# Antibody variants against the copper chaperone PCu(A)C

The target is the copper chaperone PCu(A)C from Betaproteobacteria.

Target sequence: MISIQRLKLCGLLFTLFCAGAAQAQTVTVRDAWIRGTVQGQSATGAFMELTAKAHARLVAASSPVAGVAEVHNMRMENGVMRMFPVAGIDIPAGRSVKLASGGYHVMLMQLQKPLNAGDKVPLSLTFELADKKRETVELSVEVRDVRGQPVKSHHGH

Starting antibody Fv (heavy chain H: and light chain L:, each numbered sequentially; target residues have no prefix): VH: QVQLQQSGAELVRPGTSVKMSCKAAGYDFTDYPMGWIKQRPGHGLEWIGDIDLDDGETNYNEKFKVKATLTADTSSVTAYMQLSSLTSEDSAIYYCTRLYFGMPEYWGQGTLVTVSA VL: DIVMTQSPSSLAMSVGQKVTLSCKSSQSLSGDNPFLYFLAWYQQKPGQSPKMLVYFASDRHSGVPDRFIGSGSGTDFTLTISSVQAEDLADYFCQQSFKFPFTFGAGTKLELK

Predicted structure:
């Protein structure tokens, strides 16, 4: 009696742990970068490529360098180009979703200090999975100059 | 540094077509959309349209929807604009621009088009 | 289309004077986003292509001297040149990127005496 109940309870916990463990690295972030800023600039974008093993949704972003970080879209809709907050970005299983200045992106606002090219900036991304679980991906994101390319090392250093 | 090098001036006849180019350098061509702008004395600056260089998606100002065709070739790092059925109203300087959230950030030197009978 | 109205159409100033240029839009340039205004300022010197000075109404583009100051909100925007230099002789345009098609003001011609 007790052994059967323990096995059933253990099986349920094992199933839940296996499901959660199987989704520990559902979303891969590639080529992440933040556009650099100088004094007098209060906002910038974070850009990247997202790929998911299973359908996921980017629902939040944060960084200690920004007072406000939001998931945004910029698109033509019924003849109106708008940049606006979205509830999330859907990432279909097995497909690549690019975040870029002319589409989906992470907007970093209320910047207090310049983001210098070559700096590494913490960026936290929160994804909602099909089972309503959340995964957070912690990134150290390189700041690129206004060209969008990584800053090459200066030879004098 | 970001550079947009446009093709040279064009002297063309009415009713013909012209295709101009904008070669990009100093950045990843697919990171930013490319815009196209017309400038004439007395008519100011007019937005023609833009092209997303990653997927080729275009947006045209309705005034230019049948006049202009925007294309790009990522392998040559070049954006193109073709103007069709040219009239004297098409005589202008045409700029390509690299866009940051819809704002012309870097501009080519311009291509002068002169339509003369 | 959003109409961008600039004033004055032309202005003559002496070196060292403060210049304030006005740009008004026919509708608000912030929409649902309370943190950003989709308004940029450009300088065009004779025989040259335009150069971006300011975007998001008040963010100075990299390499632009700090004497160029963008401000404003809603429908009313200004570009201030705190101490005009001889090299500032140009046409100045505002541009909105809030609603397609994106549109420009007619410009302000700055002349130096």
């Amino acid at each position: 009696m007790i052994s059967i109940q323990r096995l059933k309870l253990c099986g349920l916990l094992f199933t839940l742990f296996c499901a959660g463990a199987a989704q520990a690295q559902t979303v891969t972030v590639r080529d992440a970068w933040i556009r650099g800023t100088v004094q007098g600039q209060s906002a910038t974008g974070a850009f990247m490529e997202l790929t998911a093993k299973a359908h996921a949704r980017l629902v939040a972003a944060s960084s200690p360098v920004a007072g406000v970080a939001e998931v945004h879209n910029m698109r033509m809709e019924n003849g109106v180009m708008r940049m606006f907050p979205v509830a999330g970005i859907d990432i279909p299983a097995g497909r690549s979703v690019k975040l870029a200045s002319g589409g989906y992106h992470v907007m970093l606002m209320q910047l207090q200090k310049p983001l210098n090219a070559g700096d590494k900036v913490p960026l936290s991304l929160t994804f909602e999975l099909a089972d309503k679980k959340r995964e957070t991906v912690e990134l150290s994101v390189e700041v690129r100059d206004v060209r969008g390319q990584p800053v090459k090392s200066h030879h004098g250093h | 540094q970001v550079q947009l090098q446009q093709s040279g001036a064009e002297l063309v006849r009415p009713g013909t077509s012209v295709k101009m180019s904008c070669k990009a350098a100093g950045y990843d061509f697919t990171d930013y959309p490319m815009g196209w702008i017309k400038q004439r004395p007395g008519h100011g600056l007019e937005w023609i349209g833009d092209i997303d260089l990653d997927d080729g998606e275009t947006n045209y100002n309705e005034k230019f929807k049948v006049k202009a065709t925007l294309t790009a070739d990522t392998s040559s790092v070049t954006a193109y604009m073709q103007l069709s059925s040219l009239t004297s109203e098409d005589s202008a300087i045409y700029y390509c621009t690299r866009l940051y959230f819809g704002m012309p950030e870097y501009w080519g030197q311009g291509t002068l088009v002169t339509v003369s009978a | 289309d959003i109409v961008m109205t600039q004033s004055p159409s032309s202005l003559a100033m002496s070196v060292g004077q403060k210049v304030t240029l006005s740009c008004k839009s026919s509708q608000s340039l912030s929409g649902d986003n309370p943190f950003l205004y989709f308004l940029a300022w450009y300088q065009q010197k004779p025989g040259q292509s335009p150069k971006m000075l300011v975007y998001f109404a008040s963010d100075r583009h990299s390499g632009v001297p700090d004497r160029f100051i963008g401000s404003g909100s809603g429908t009313d925007f200004t570009l201030t040149i705190s101490s005009v230099q001889a090299e500032d002789l140009a046409d100045y345009f505002c541009q909105q990127s809030f609603k397609f098609p994106f549109t420009f003001g007619a410009g302000t011609k700055l002349e130096l005496k």

All structures and binding effects here come from computation rather than measurement.

## H:D31L/L:S62F

What happens when hydrophobic side chains replace polar ones in CDR-H1 and CDR-L2?

Result: Predicted binding is greatly reduced. H:D31 lies against W33 and forms a salt bridge with K98, while L:S62 only grazes V38, Q41 and V146. The variant has no reliable pose. Losing the salt bridge is a plausible cause, but the two replacements cannot be separated.

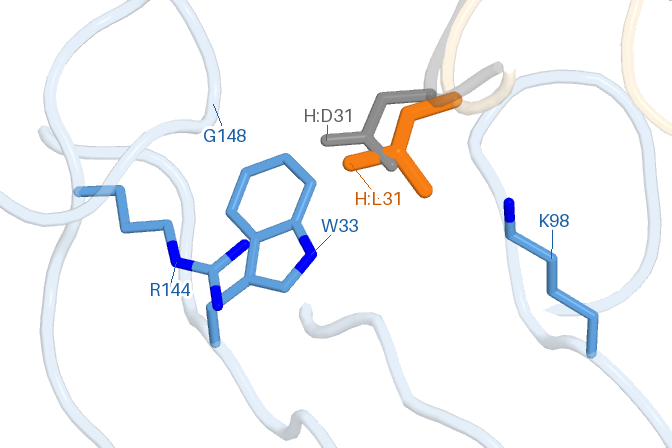
H:D31L on the earlier pose near W33, K98 and R144, with the old side chain gray, the new one orange and target residues blue. Each close-up shows one of several predicted models, with close polar atoms joined by dashes; the text counts only contacts that most of the models share.

## L:F102N

How does a small amide compare with an aromatic ring in CDR-L3?

Result: The replacement is predicted to be advantageous, and this variant becomes the incumbent. L:F102 packs against M74 and M81, whereas asparagine makes no lasting target contact. That packing is evidently dispensable, though the contacts do not explain the gain.

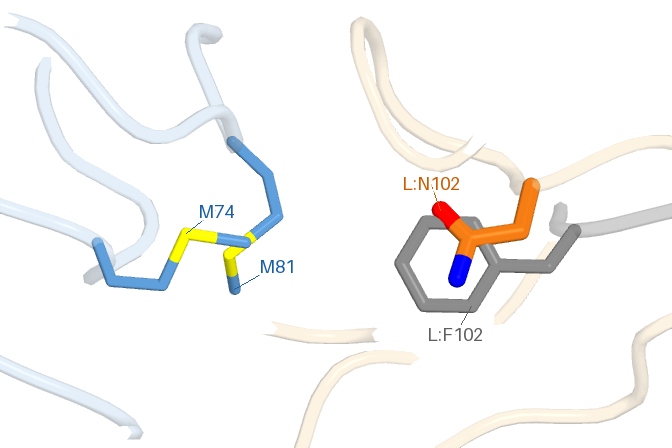
L:F102N with target residues M74 and M81.

## L:N33F

What does the opposite exchange do in CDR-L1?

Result: Predicted binding is reduced. L:N33 only brushes E70, H72 and M109. Phenylalanine packs against M74, M81, R82 and M83, but in a different pose. A ring can find hydrophobic partners without benefiting the complex as a whole.

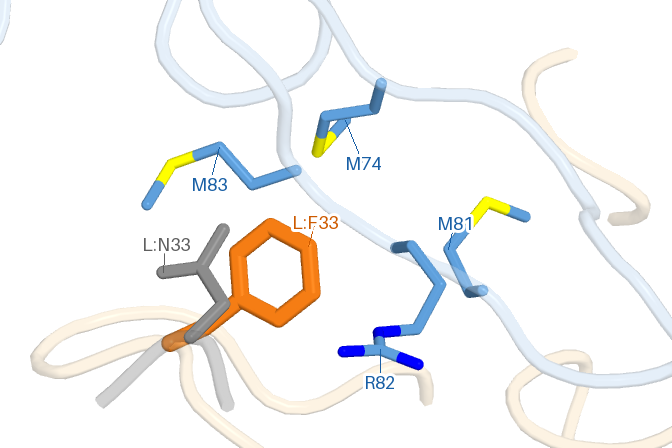
L:N33F near M74, M81, R82 and M83, with the old binder laid onto the new pose.

## H:Y27L

How does leucine fare in place of this CDR-H1 tyrosine?

Result: The replacement is predicted to be severely damaging. H:Y27 hydrogen-bonds to Q149 through its backbone, and the variant has no dependable pose. Leucine has the same backbone, so this contact alone cannot explain the loss. The ring may support the shape of the loop.

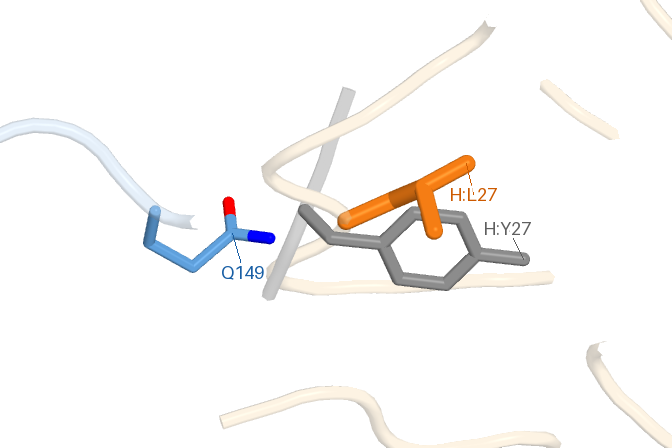
H:Y27L laid onto the earlier pose beside Q149.

## H:E57Q/H:F101M

What follows from neutralizing a CDR-H2 acid while placing methionine in CDR-H3?

Result: Predicted binding is sharply reduced. H:E57 makes only glancing contact with R75, but H:F101 sits among F47, M83, S101, H105 and M107. No convincing pose emerges. The extensive packing makes H:F101 the likelier sensitive site, although this pair alone cannot establish that.

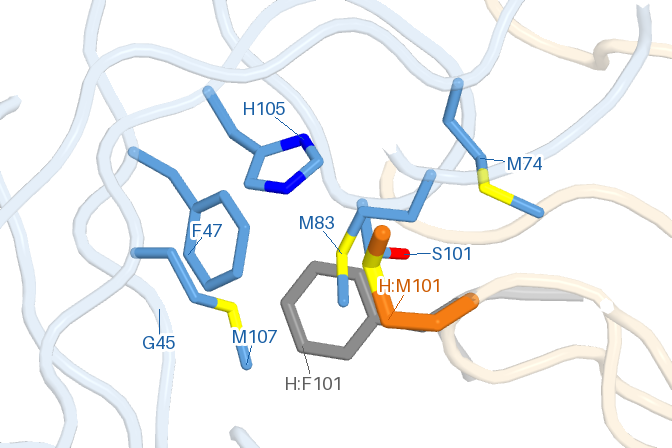
H:F101M on the earlier pose, among F47, M83, S101, H105 and M107.

## H:F101Y

What difference does one hydroxyl on this ring make?

Result: It is predicted to be highly damaging. The phenylalanine's fit against F47, M83, S101, H105 and M107 gives way to an uncertain pose. This largely hydrophobic pocket may lack either room or a hydrogen-bonding partner for the hydroxyl.

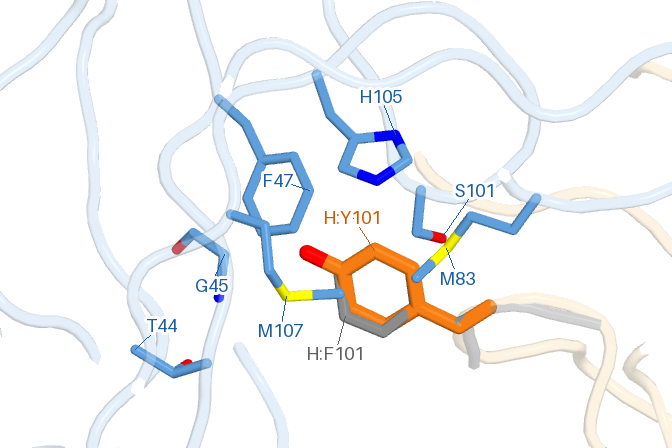
H:F101Y with T44, G45, F47, M83, S101, H105 and M107.

## H:F101M

How does methionine behave here when H:E57 is left in place?

Result: Predicted binding is again greatly reduced, with no reliable pose to succeed the packing of H:F101. This replacement is therefore sufficient to account for the earlier pair's loss, leaving the effect of H:E57Q unknown. Hydrophobicity alone seems inadequate; a flexible, unbranched chain may fit the pocket poorly.

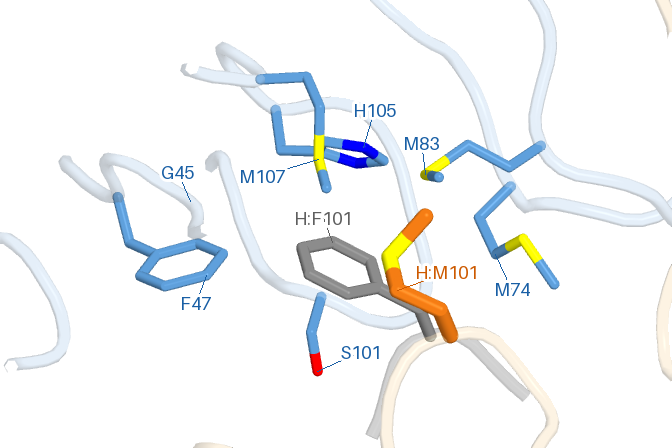
H:F101M alone, laid onto the earlier pose near F47, M83, H105 and M107.

## H:D28L/L:R60I

What comes of exchanging charges in CDR-H1 and CDR-L2 for aliphatic groups?

Result: The pair is predicted to be strongly damaging. In the incumbent, H:D28 skims Q149 and the backbone of L:R60 hydrogen-bonds to Q41. The variant binds in another pose in the model, with H:L28 making no consistent contact and L:I60 resting against Q149. Neither replacement can be singled out.

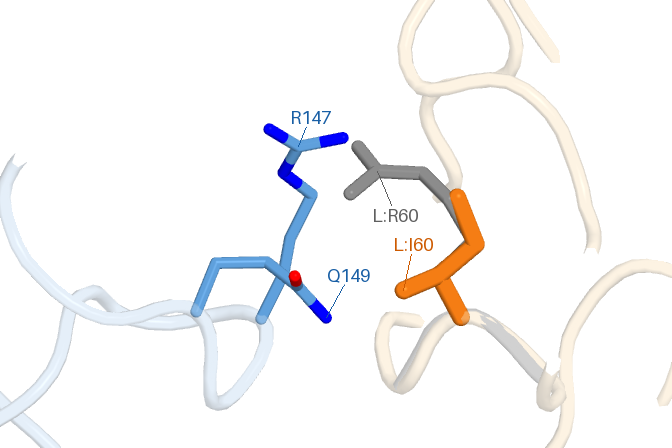
L:R60I near R147 and Q149, with the old binder laid onto the new pose.

## H:E105I/L:R60L

And if leucine takes that CDR-L2 position while isoleucine enters CDR-H3?

Result: Predicted binding is drastically reduced. H:E105 forms a salt bridge with R35, and L:R60 makes its backbone bond to Q41; the variant settles into no trustworthy pose. Isoleucine cannot balance the charge of R35, but both pairs that remove L:R60 fare badly, so either replacement could be responsible.

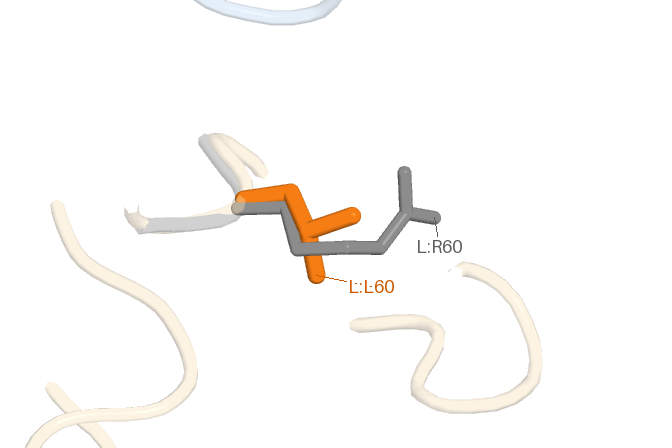
L:R60L laid onto the earlier pose, with no target residue close enough to draw.

## L:F98L

What does a smaller hydrophobic side chain do at this CDR-L3 position?

Result: The replacement is predicted to be damaging. L:F98 packs against R82. With leucine the pose changes, and the residue instead makes a backbone-to-backbone hydrogen bond with M81. The flat ring may help hold the incumbent's orientation in a way that leucine cannot.

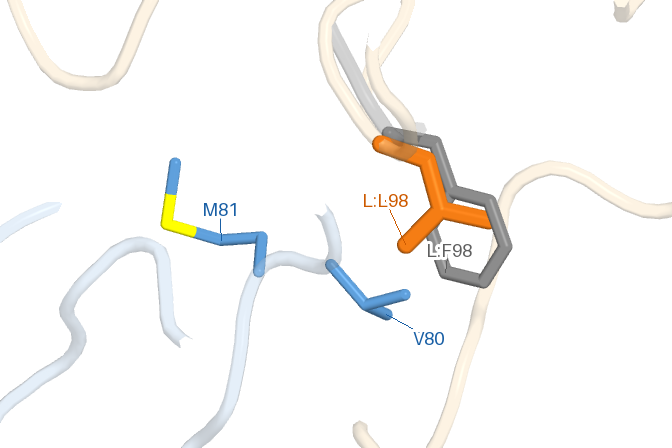
L:F98L near V80 and M81, with the old binder laid onto the new pose.

## L:S62H

How does histidine compare with serine in CDR-L2?

Result: Predicted binding is improved, and L:S62H joins L:F102N in the incumbent. Before this replacement, L:S62 hydrogen-bonds to Q41. Histidine instead reaches V38, V146 and R147 and packs against them. A polar ring plausibly suits this mixture of valines and arginine, covering surface that serine is too short to fill. Phenylalanine appeared here only alongside H:D31L, so its own effect remains open.

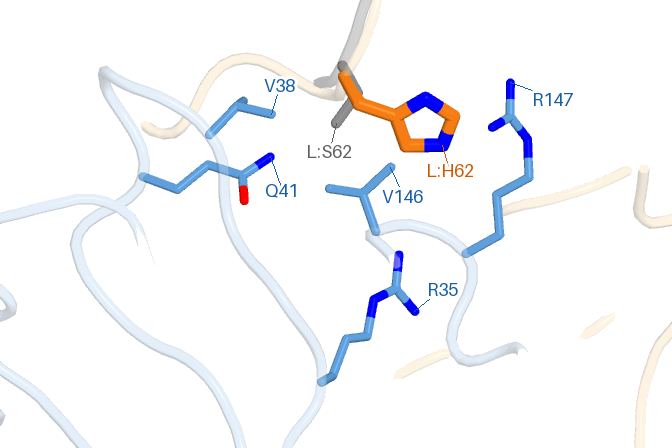
L:S62H with R35, V38, Q41, V146 and R147.

## H:D31Y

What is the effect of tyrosine at this acidic CDR-H1 site?

Result: It is predicted to be severely damaging. H:D31 now forms salt bridges with K98 and R144, while tyrosine holds no stable contact. The pose shifts: H:F101 gains M74, but H:V2 and H:R98 lose R147, and H:Y100 loses S101. Together with the earlier pair containing H:D31L, this suggests that the basic patch needs an acidic partner.

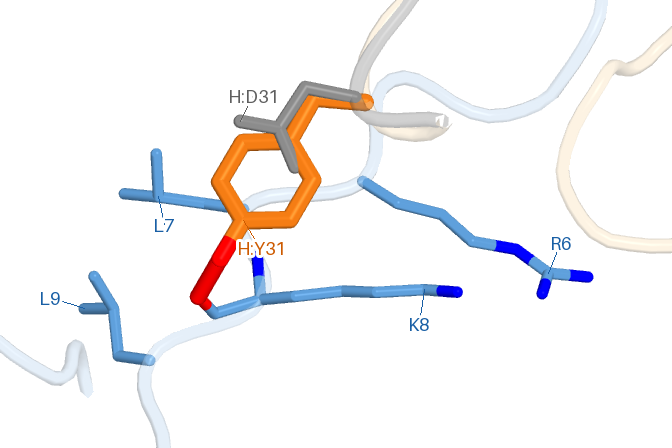
H:D31Y with target residues R6, L7, K8 and L9, the old binder laid onto the new pose.

## H:E105R

What does reversing this CDR-H3 charge do?

Result: Predicted binding is greatly reduced. The salt bridge from H:E105 to R35 disappears, the arginine finds no steady partner, and the pose changes. H:R98 already lies near R35 in the starting design, so the glutamate probably offsets a cluster of positive charge. The pair containing H:E105I fits this reading too.

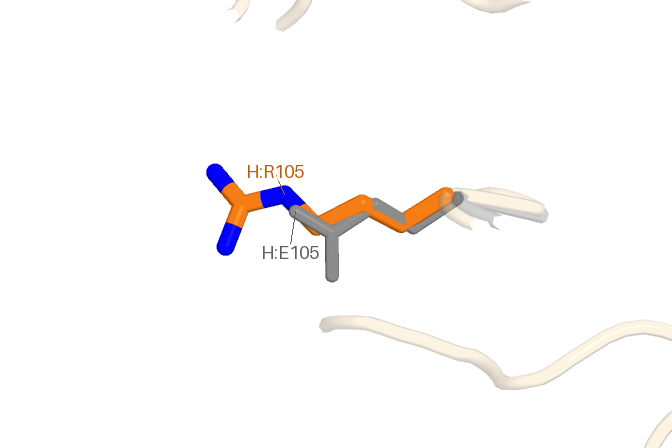
H:E105R with the old binder laid onto the new pose and no target residue close enough to draw.

## H:D52N/H:F101L

How does an amide in CDR-H2 combine with leucine in the CDR-H3 pocket?

Result: The pair is predicted to be advantageous, and both replacements enter the incumbent. H:D52 has no persistent contact, whereas H:N52 packs against R75. H:L101 keeps F47, S101, H105 and M107, gives up M83, and adds a backbone hydrogen bond to S101.

Nearby, H:D54 and H:D55 gain salt bridges with R75, and H:Y32 gains packing against S101. Contacts are lost between H:N59 and M81, H:Y100 and S101, and L:K99 and V80. Compact, branched leucine may fit where methionine and tyrosine do not, while asparagine may help arrange the acidic loop around R75. Neither is tested alone, so the credit belongs to the pair.

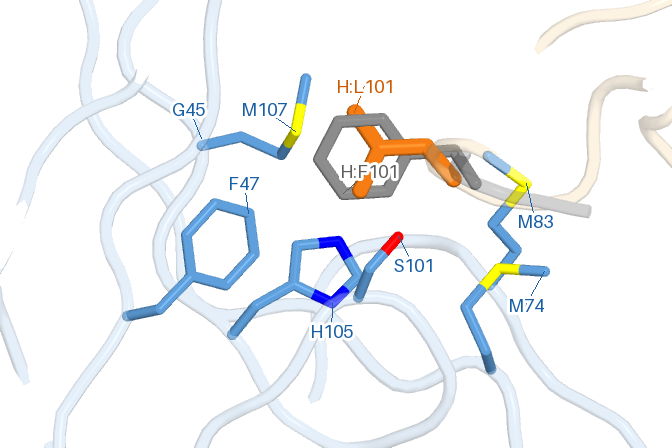
H:F101L with F47, M74, M83, S101, H105 and M107.

## H:D28T

What happens when threonine replaces this CDR-H1 aspartate?

Result: The replacement is predicted to be tolerated, with binding essentially unchanged, and the incumbent stays. Both residues only graze Q149, although L:F38 loses its packing against M83 in the variant. The charge at this peripheral site appears to matter little.

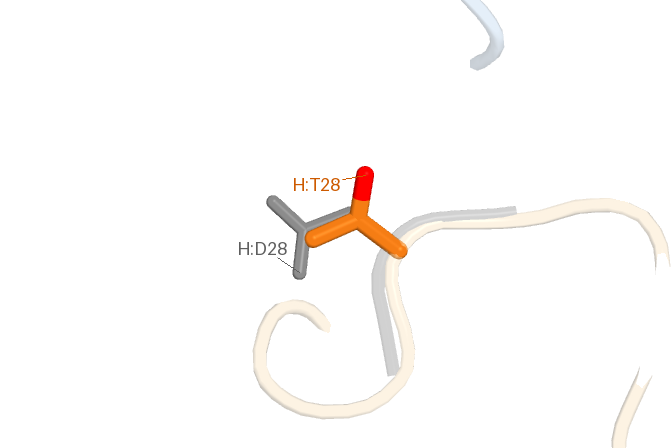
H:D28T, with no target residue close enough to draw.

## The final design and the target's preferences

The best design carries H:D52N/H:F101L/L:S62H/L:F102N. Its predicted binding is greatly improved over the start, and its interface is modelled with confidence.

Final sequence: VH: QVQLQQSGAELVRPGTSVKMSCKAAGYDFTDYPMGWIKQRPGHGLEWIGDINLDDGETNYNEKFKVKATLTADTSSVTAYMQLSSLTSEDSAIYYCTRLYLGMPEYWGQGTLVTVSA VL: DIVMTQSPSSLAMSVGQKVTLSCKSSQSLSGDNPFLYFLAWYQQKPGQSPKMLVYFASDRHHGVPDRFIGSGSGTDFTLTISSVQAEDLADYFCQQSFKFPNTFGAGTKLELK

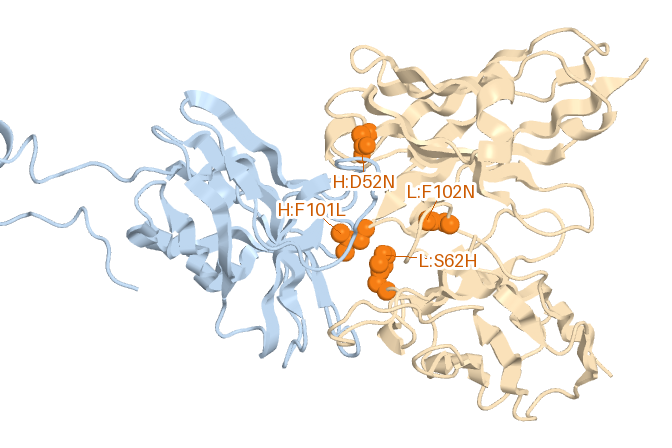
The final complex, target pale blue and binder pale orange, with side chains that differ from the start as orange spheres.

The predictions favor a well-fitted hydrophobic residue in the pocket formed by F47, S101, H105 and M107. Phenylalanine serves at H:101, as does leucine alongside H:N52; methionine and tyrosine are disfavored.

They also favor acids facing the target's basic residues. In the final model H:D31 pairs with R144 and H:E105 with R35, while H:D54, H:D55 and H:E57 surround R75.

On the light chain, the predictions favor histidine at L:62 against V38, V146 and R147, asparagine over phenylalanine at L:33 and L:102, and the ring of L:F98, which now lies against F84. Untested but present in the model are the packing of L:F35, L:L36 and L:F56 across A43, M107 and M109, and hydrogen bonds from L:Y55 and L:D59 to Q41 and S42.

The predictions argue against removing the charges at H:31 and H:105, trading H:Y27 for leucine, or adding hydrophobic bulk merely to make more contacts. Keeping L:R60 is prudent, although its role is never isolated.